Nanobody mutants against a Dickeya fangzhongdai ankyrin repeat protein

The target is an ankyrin repeat domain-containing protein from Dickeya fangzhongdai.

Target sequence (possibly a single domain): MRENNSDEFISWLVFNASYSESKDYIVGIDINRVNSEGKNALFYADYDKSKLLIECGIDVNKVDIDGNNALYRANYDKALLLIKNGINVNQINRDGENALFVSDYRTSVLLIEYGVNINQVDVYGRNSLFSCDHKKGMFLIEKGIDTKQKNILFGEMALDVFYYKSKCEIF

Starting nanobody, numbered sequentially along the chain: QVQLVESGGGLVQAGDSLRLSCAASGRPLRVTTVGWFRQAPGKERERVASINFLRGSIDYADSVKGRFTISRDNAKRTLYLQMNTLKPEDTAVYYCAATVLRKKAYWGQGTQVTVSS

Computed backbone of the complex, before any changes:
Amino acid sequence: MRENNSDEFISWLVFNASYSESKDYIVGIDINRVNSEGKNALFYADYDKSKLLIECGIDVNKVDIDGNNALYRANYDKALLLIKNGINVNQINRDGENALFVSDYRTSVLLIEYGVNINQVDVYGRNSLFSCDHKKGMFLIEKGIDTKQKNILFGEMALDVFYYKSKCEIF
Amino acid sequence: QVQLVESGGGLVQAGDSLRLSCAASGRPLRVTTVGWFRQAPGKERERVASINFLRGSIDYADSVKGRFTISRDNAKRTLYLQMNTLKPEDTAVYYCAATVLRKKAYWGQGTQVTVSS
């Protein structure tokens, strides 16, 4: 079921009101309300709504209960907007990941341009090469990611995971 | 829910053999590596043996080479550790573990092996 009244407010603000209506209604309300996951509206807003929310003073660097800021779910255009407005590019979540761990190829290029730590290592000893598709991984290798990074459990090497993931077995 | 359950532990004398089993249940897992760890009281957990599917290799800790053999039975979704010529220093809780691509590792609850002199 619904988590609280803030979820309804955030959903309405993000998805139902037009840009013009949203601007008219923001005056006098707390746009920094968070839902039960600790997320404000900026976590859910598309580019246009994010721009409005930022102009109206939303906390760009709000961090949810998992330690993520809004950059972790942003596409390229939203990510650029957030970066230009002071989001912490090197936020580290509770698993030890920065946004590079979860970004698509195009956004990853942007993140590296703006100084994300390419060699961030999560709590399992993995850098972002462990969890990327082919295009992103080739880019990261070109940009000098540590291909010899080993996870802590079995010492699996990042390059092996990237190149040989099709060799996984059913267990 | 996915579970790994170890069995086959117990109290034995030095020189004896034991075979540990680790049965997987629930949703099938796409694994990169499976293996056995052990932890003696007051010591850090150490890798004992593993099957790395990415490289197609089997690795053993130096302390168990030639005495322990890892194997699996895919039909039974079971990982085995055959432990021969057991020594008192092999006394530990033995855990099976599996790494899954892009996810947390899965661990069993552990089975106690005690080797008396």

All structures and binding effects here are computed predictions that only experiments could confirm.

1. L101P+K103D+A105P outperforms the starting design in silico and becomes the running best. In CDR3, P101 keeps the contact with target C168 and trades target K165 for V161. D103 retains the backbone hydrogen bond to target R126. P105 rests against target Y124 and L153, where alanine only grazed L153. The added nonpolar contact and a stiffer loop may both help, though no single mutation can take the credit.

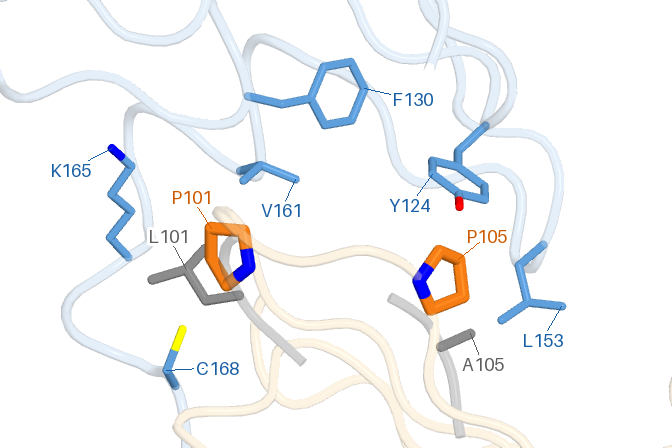
L101P and A105P near target Y124, L153, V161 and C168, with old side chains gray, new ones orange and target residues blue. Each close-up shows one of several predicted models, with close polar atoms joined by dashes; the text follows the consensus of the predictions, so the two can differ.

2. F53Y+K104Y underperforms the running best in silico and is dropped. In CDR2, Y53 lies against target E169 as phenylalanine did. In CDR3, Y104 gives up lysine's contact with target Y124 and only brushes R126. Framework R72 also loses its salt bridge to target E169, and either loss could explain the decline.

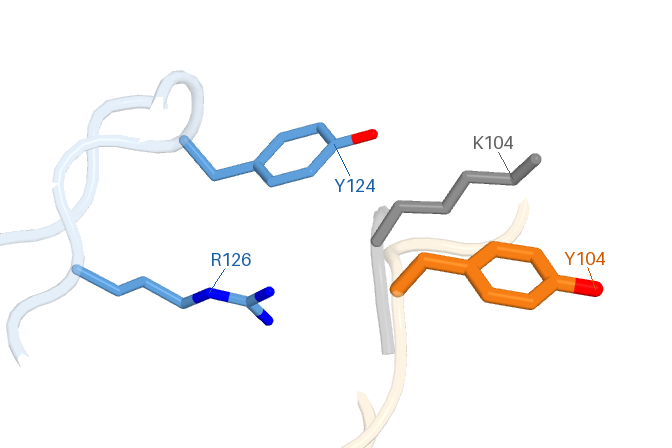
K104Y beside target Y124 and R126.

3. R102G+D103K performs about level with the running best and is not kept. Glycine removes the hydrogen bond from CDR3 residue 102 to the backbone of target S131. K103 still bonds to target R126 through its own backbone, which may be why a charge reversal is tolerated there.

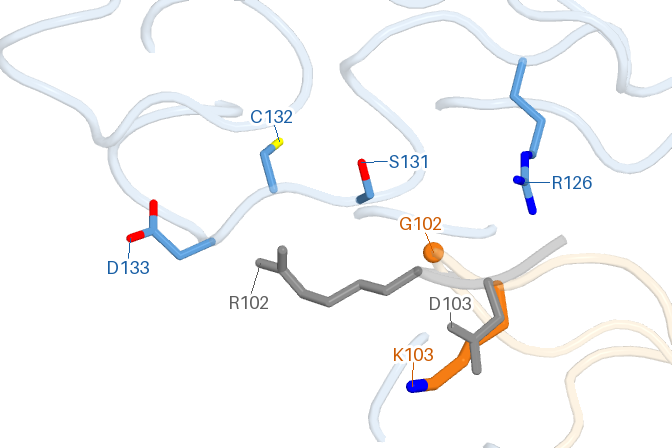
R102G and D103K with target R126, S131, C132 and D133.

4. R55S+A97R underperforms by a wide margin in silico and is discarded. Beforehand, CDR2 R55 forms a salt bridge with target D160, and CDR3 A97 sits at the edge of target L153 and F154. The mutant cannot be placed reliably on the target, so its contacts are unknown. Removing the charge pair or forcing arginine against a hydrophobic patch are both plausible causes.

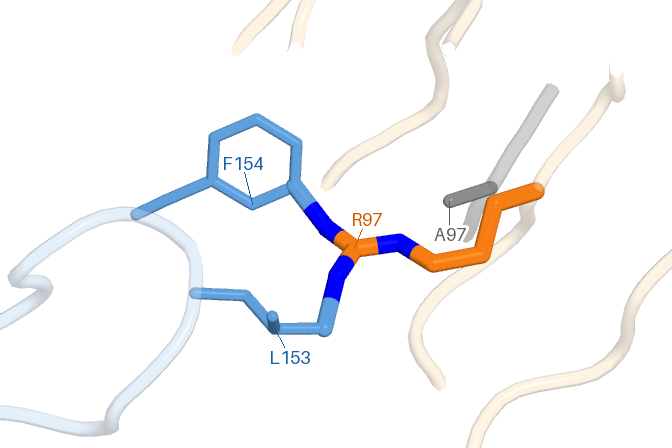
A97R with target L153 and F154.

5. P28L+V34I outperforms the running best in silico, and both CDR1 mutations carry forward. L28 settles against target I170, which proline hardly reached, and I34 keeps valine's contact with target F171. Framework N74 gains a hydrogen bond to target E169, although framework L79 loses touch with target F171. Larger aliphatic side chains may fit the hydrophobic residues of the target's terminal strand more closely.

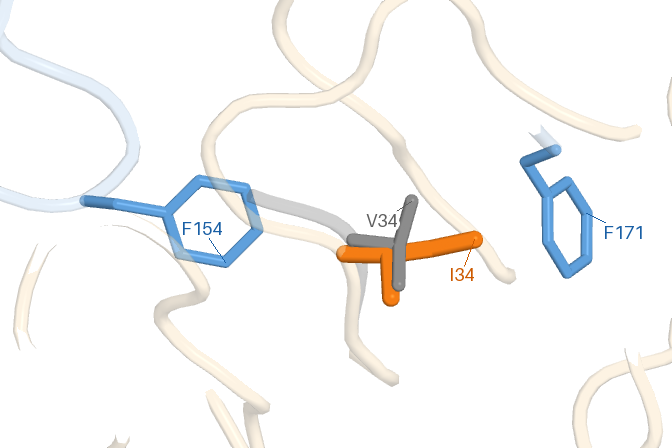
V34I with target F154 and F171.

6. T33S+K104P makes little difference in silico, and the running best stands. In CDR1, S33 preserves threonine's contact with target F154 and its backbone and side-chain hydrogen bonds to target E156, suggesting that the methyl group is dispensable. P104 meets target Y124 as lysine did.

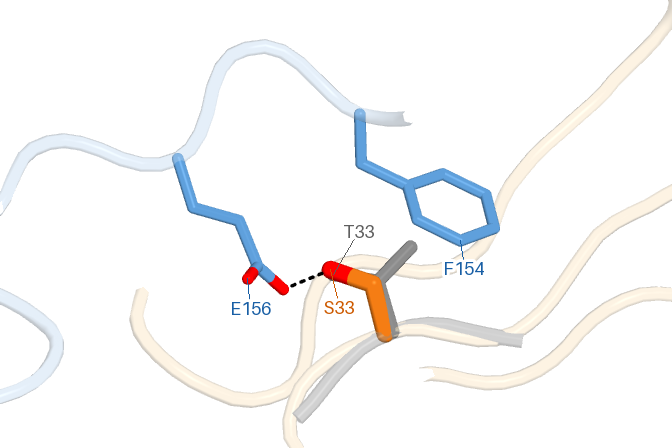
T33S beside target F154 and E156.

7. With L29Y+L54F, the design underperforms in silico, so neither is kept. In CDR1, Y29 loses leucine's backbone hydrogen bond to target F171, and nearby V31 loses its backbone pairing with target E169. In CDR2, F54 still contacts target D160 and Y164 but exchanges V161 for E156. The likely cost is the loosening of CDR1 from the target strand.

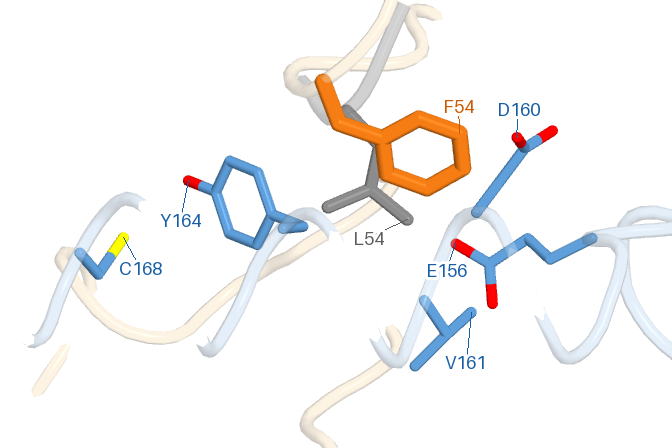
L54F among target E156, D160, V161 and Y164.

8. R30Y+R55Q underperforms in silico and is set aside. CDR1 R30 contacts target I170 and bonds to the backbone of K165, whereas Y30 lies against target K167. Q55 reduces the salt bridge with target D160 to a hydrogen bond. Binder L29 and V31 also lose their backbone bonds to the target strand, and a new salt bridge from binder R27 to target E169 apparently cannot compensate.

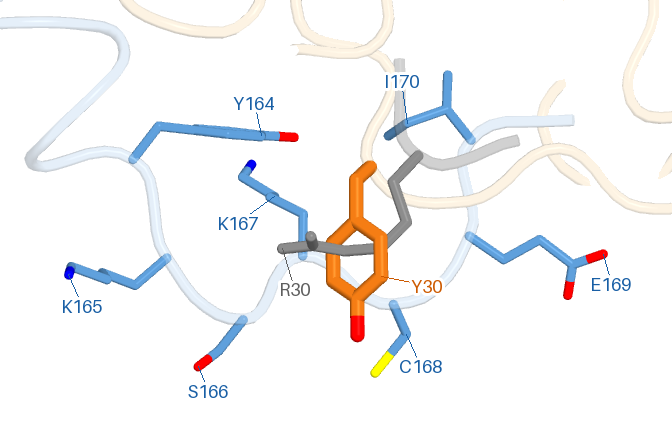
R30Y along target residues Y164 to I170.

9. V31I+R102S roughly matches the running best and is not adopted. In CDR1, I31 keeps the backbone bond to target E169 and the contact with F171, so another beta-branched residue seems to suit this strand pairing. S102 loses arginine's hydrogen bond to target S131, again with no evident penalty.

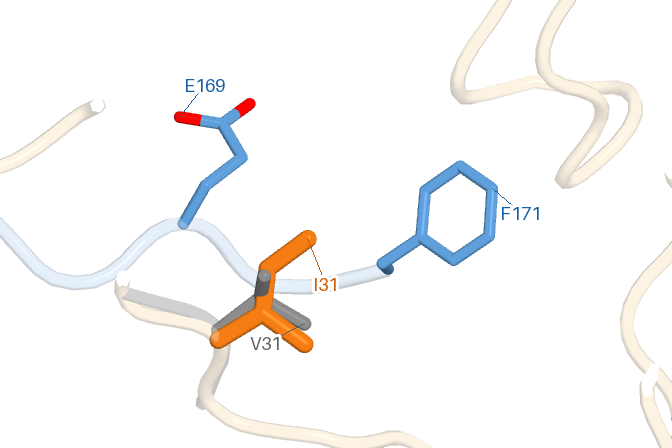
V31I next to target E169 and F171.

10. T33S+L54A+P101V comes out about even in silico, leaving the running best in place. S33 again holds target F154 and E156. The shorter A54 loses target V161 but still reaches D160 and Y164. V101 contacts target S131 and K165 in place of proline's V161 and C168, which suggests that this part of CDR3 can sit in more than one way.

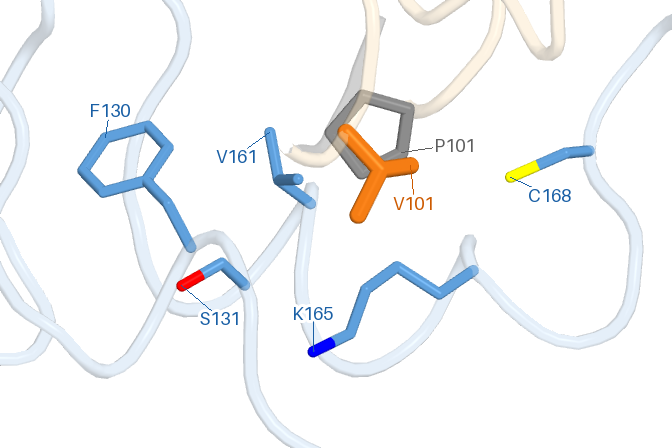
P101V with target S131, V161, K165 and C168.

11. T99S+K104P outperforms in silico and becomes the running best. In CDR3, S99 keeps the hydrogen bond to target E156 and the contact with F154 but releases L153, which binder A97 now meets. P104 stays against target Y124, and binder P101 gains a backbone hydrogen bond to target R126 while losing C168. Since K104P changes little in mutant 6, the smaller serine may be what lets the loop resettle, alone or together with the proline.

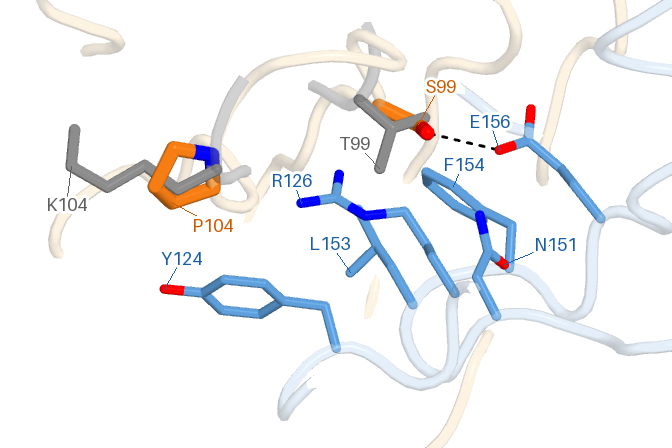
T99S and K104P with target Y124, R126, L153, F154 and E156.

12. L28R+T32Q+L54Q underperforms heavily in silico and is rejected. R28 still contacts target I170, while Q54 leaves target D160 and V161 for K167 and a bond to the Y164 backbone. In CDR1, Q32 touches target E156 and V161 but lacks threonine's hydrogen bond to E156, and neighboring T33 loses its backbone bond to that glutamate. Depriving the carboxylate of these partners may be the main cost.

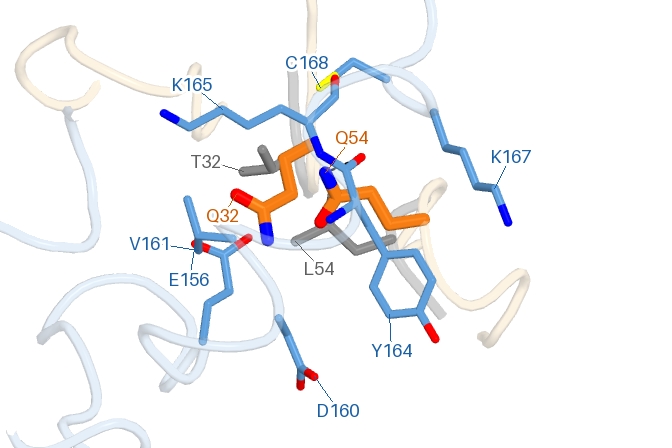
L54Q and T32Q with target E156, D160, V161, Y164 and K167.

13. V31L+G35V+P101S strongly underperforms in silico and goes no further. L31 keeps target F171 but loses the backbone pairing with E169. V35 presses on target F154, which glycine scarcely reached, and S101 loses proline's hold on target R126 and V161. The nanobody shifts, and its residues 28 to 30 shed contacts with the target strand. Extra bulk in CDR1 or a more flexible CDR3 could be responsible.

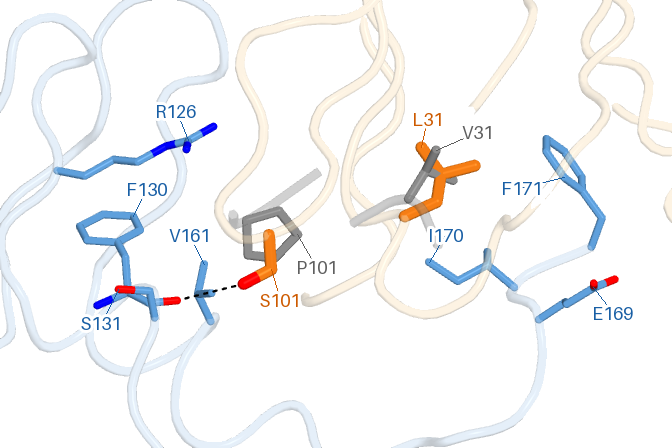
V31L and P101S with target R126, F130, V161, E169 and F171.

14. R30D+L54A is on a par with the running best and is not retained. D30 makes no lasting contact where arginine met target C168 and I170, and A54 again keeps target D160 and Y164. Binder L29 loses its backbone bond to target F171, while binder T32 and F53 gain contact with target Y164. The contacts do not fully explain why the losses cost so little.

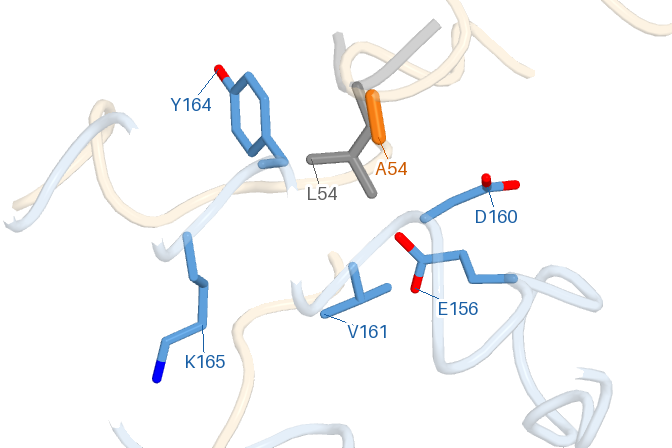
L54A near target D160, V161 and Y164.

15. T33S+R102G leaves predicted performance essentially unchanged and is not carried forward. S33 reproduces threonine's contacts, and G102 gives up the bond to target S131. CDR1 slips in register, with L28 taking over from L29 in the backbone bond to target F171, so this end of the pairing appears adaptable.

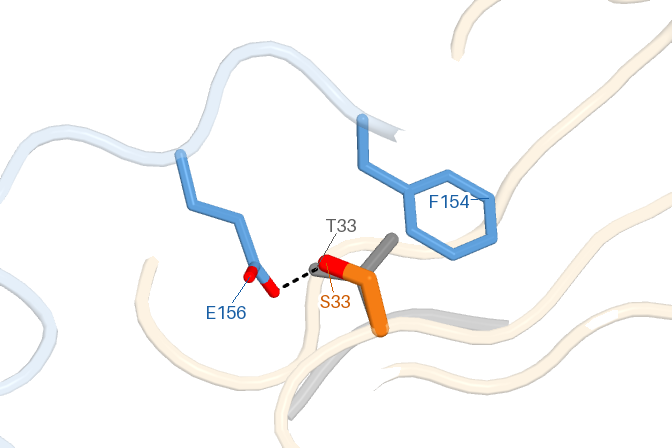
T33S with target F154 and E156.

16. In silico, T32L+S50R+A97G greatly underperforms the running best and is dropped. L32 lies against target E156 and V161 but has no hydroxyl to bond with the glutamate, and binder T33 again loses its backbone bond there. CDR2 R50 adds hydrogen bonds to the backbone of target L153 and F154, while G97 loses alanine's contact with L153. The resemblance to mutant 12 points to position 32, though neither mutant isolates it.

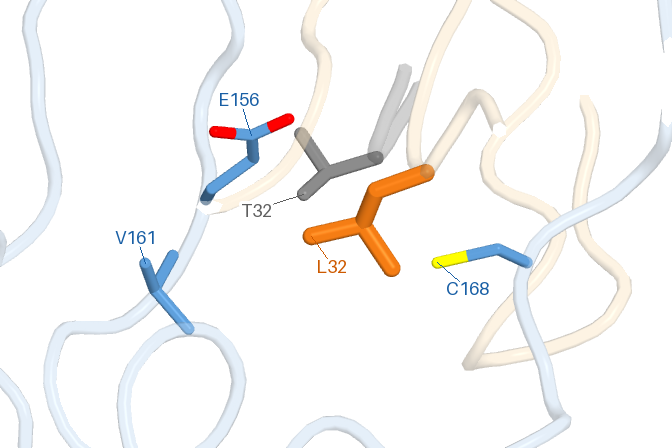
T32L beside target E156, V161 and C168.

17. L29G+P104G underperforms sharply in silico and is not kept. G29 loses the backbone bond to target F171 and only skims S166 to C168, and binder V31 unpairs from target E169. G104 no longer holds target Y124 as proline did. Glycine may leave both loops too flexible to keep their bound shapes.

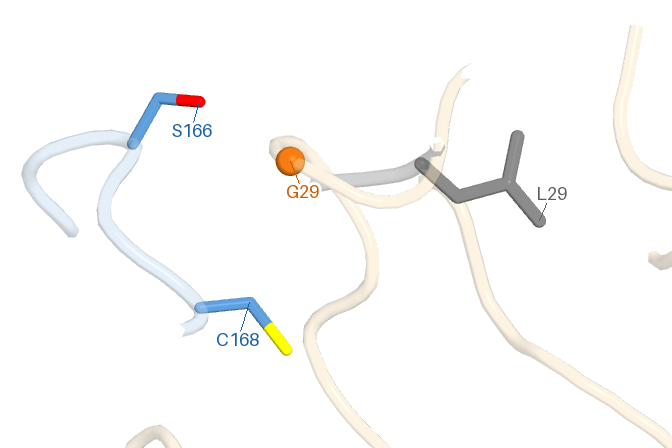
L29G near target S166 and C168, with the old binder overlaid on the new pose.

The best design overall is mutant 11, which carries P28L+V34I+T99S+L101P+K103D+K104P+A105P. It far outperforms the starting nanobody in silico, and its interface is predicted with moderate confidence.

Final sequence: QVQLVESGGGLVQAGDSLRLSCAASGRLLRVTTIGWFRQAPGKERERVASINFLRGSIDYADSVKGRFTISRDNAKRTLYLQMNTLKPEDTAVYYCAASVPRDPPYWGQGTQVTVSS

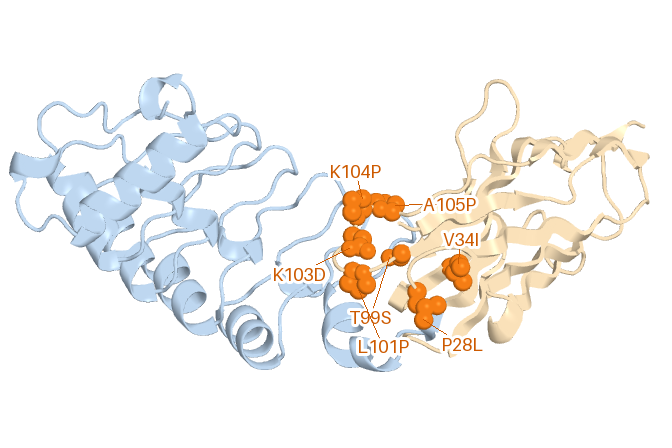
The final complex, with the target pale blue, the binder pale orange and side chains that differ from the start as orange spheres.

The predictions favor a binder whose CDR1 pairs with the target's E169 to F171 strand, with valine or isoleucine at binder position 31 and larger aliphatic residues at 28 and 34. Every mutant that loses the backbone bond from position 31 to target E169 underperforms. Around target E156, they favor small hydroxyl-bearing side chains: threonine at binder position 32, threonine or serine at 33, and serine at 99.

The favored CDR3 is proline-rich, with P104 and P105 against target Y124, while framework F37 and W107 help cover the target's L153 and F154 patch. Binder R55 and R72 supply positive partners for target D160 and E169. Binder position 102 tolerates small residues, 54 tolerates alanine, and 103 accepts either charge.

Because the mutations come in groups, the cautions are inferences. The predictions argue against longer side chains at binder position 32, glycine or tyrosine at 29 or 104, loss of the charge at 55, and added bulk at 35, 50 or 97 beside target F154.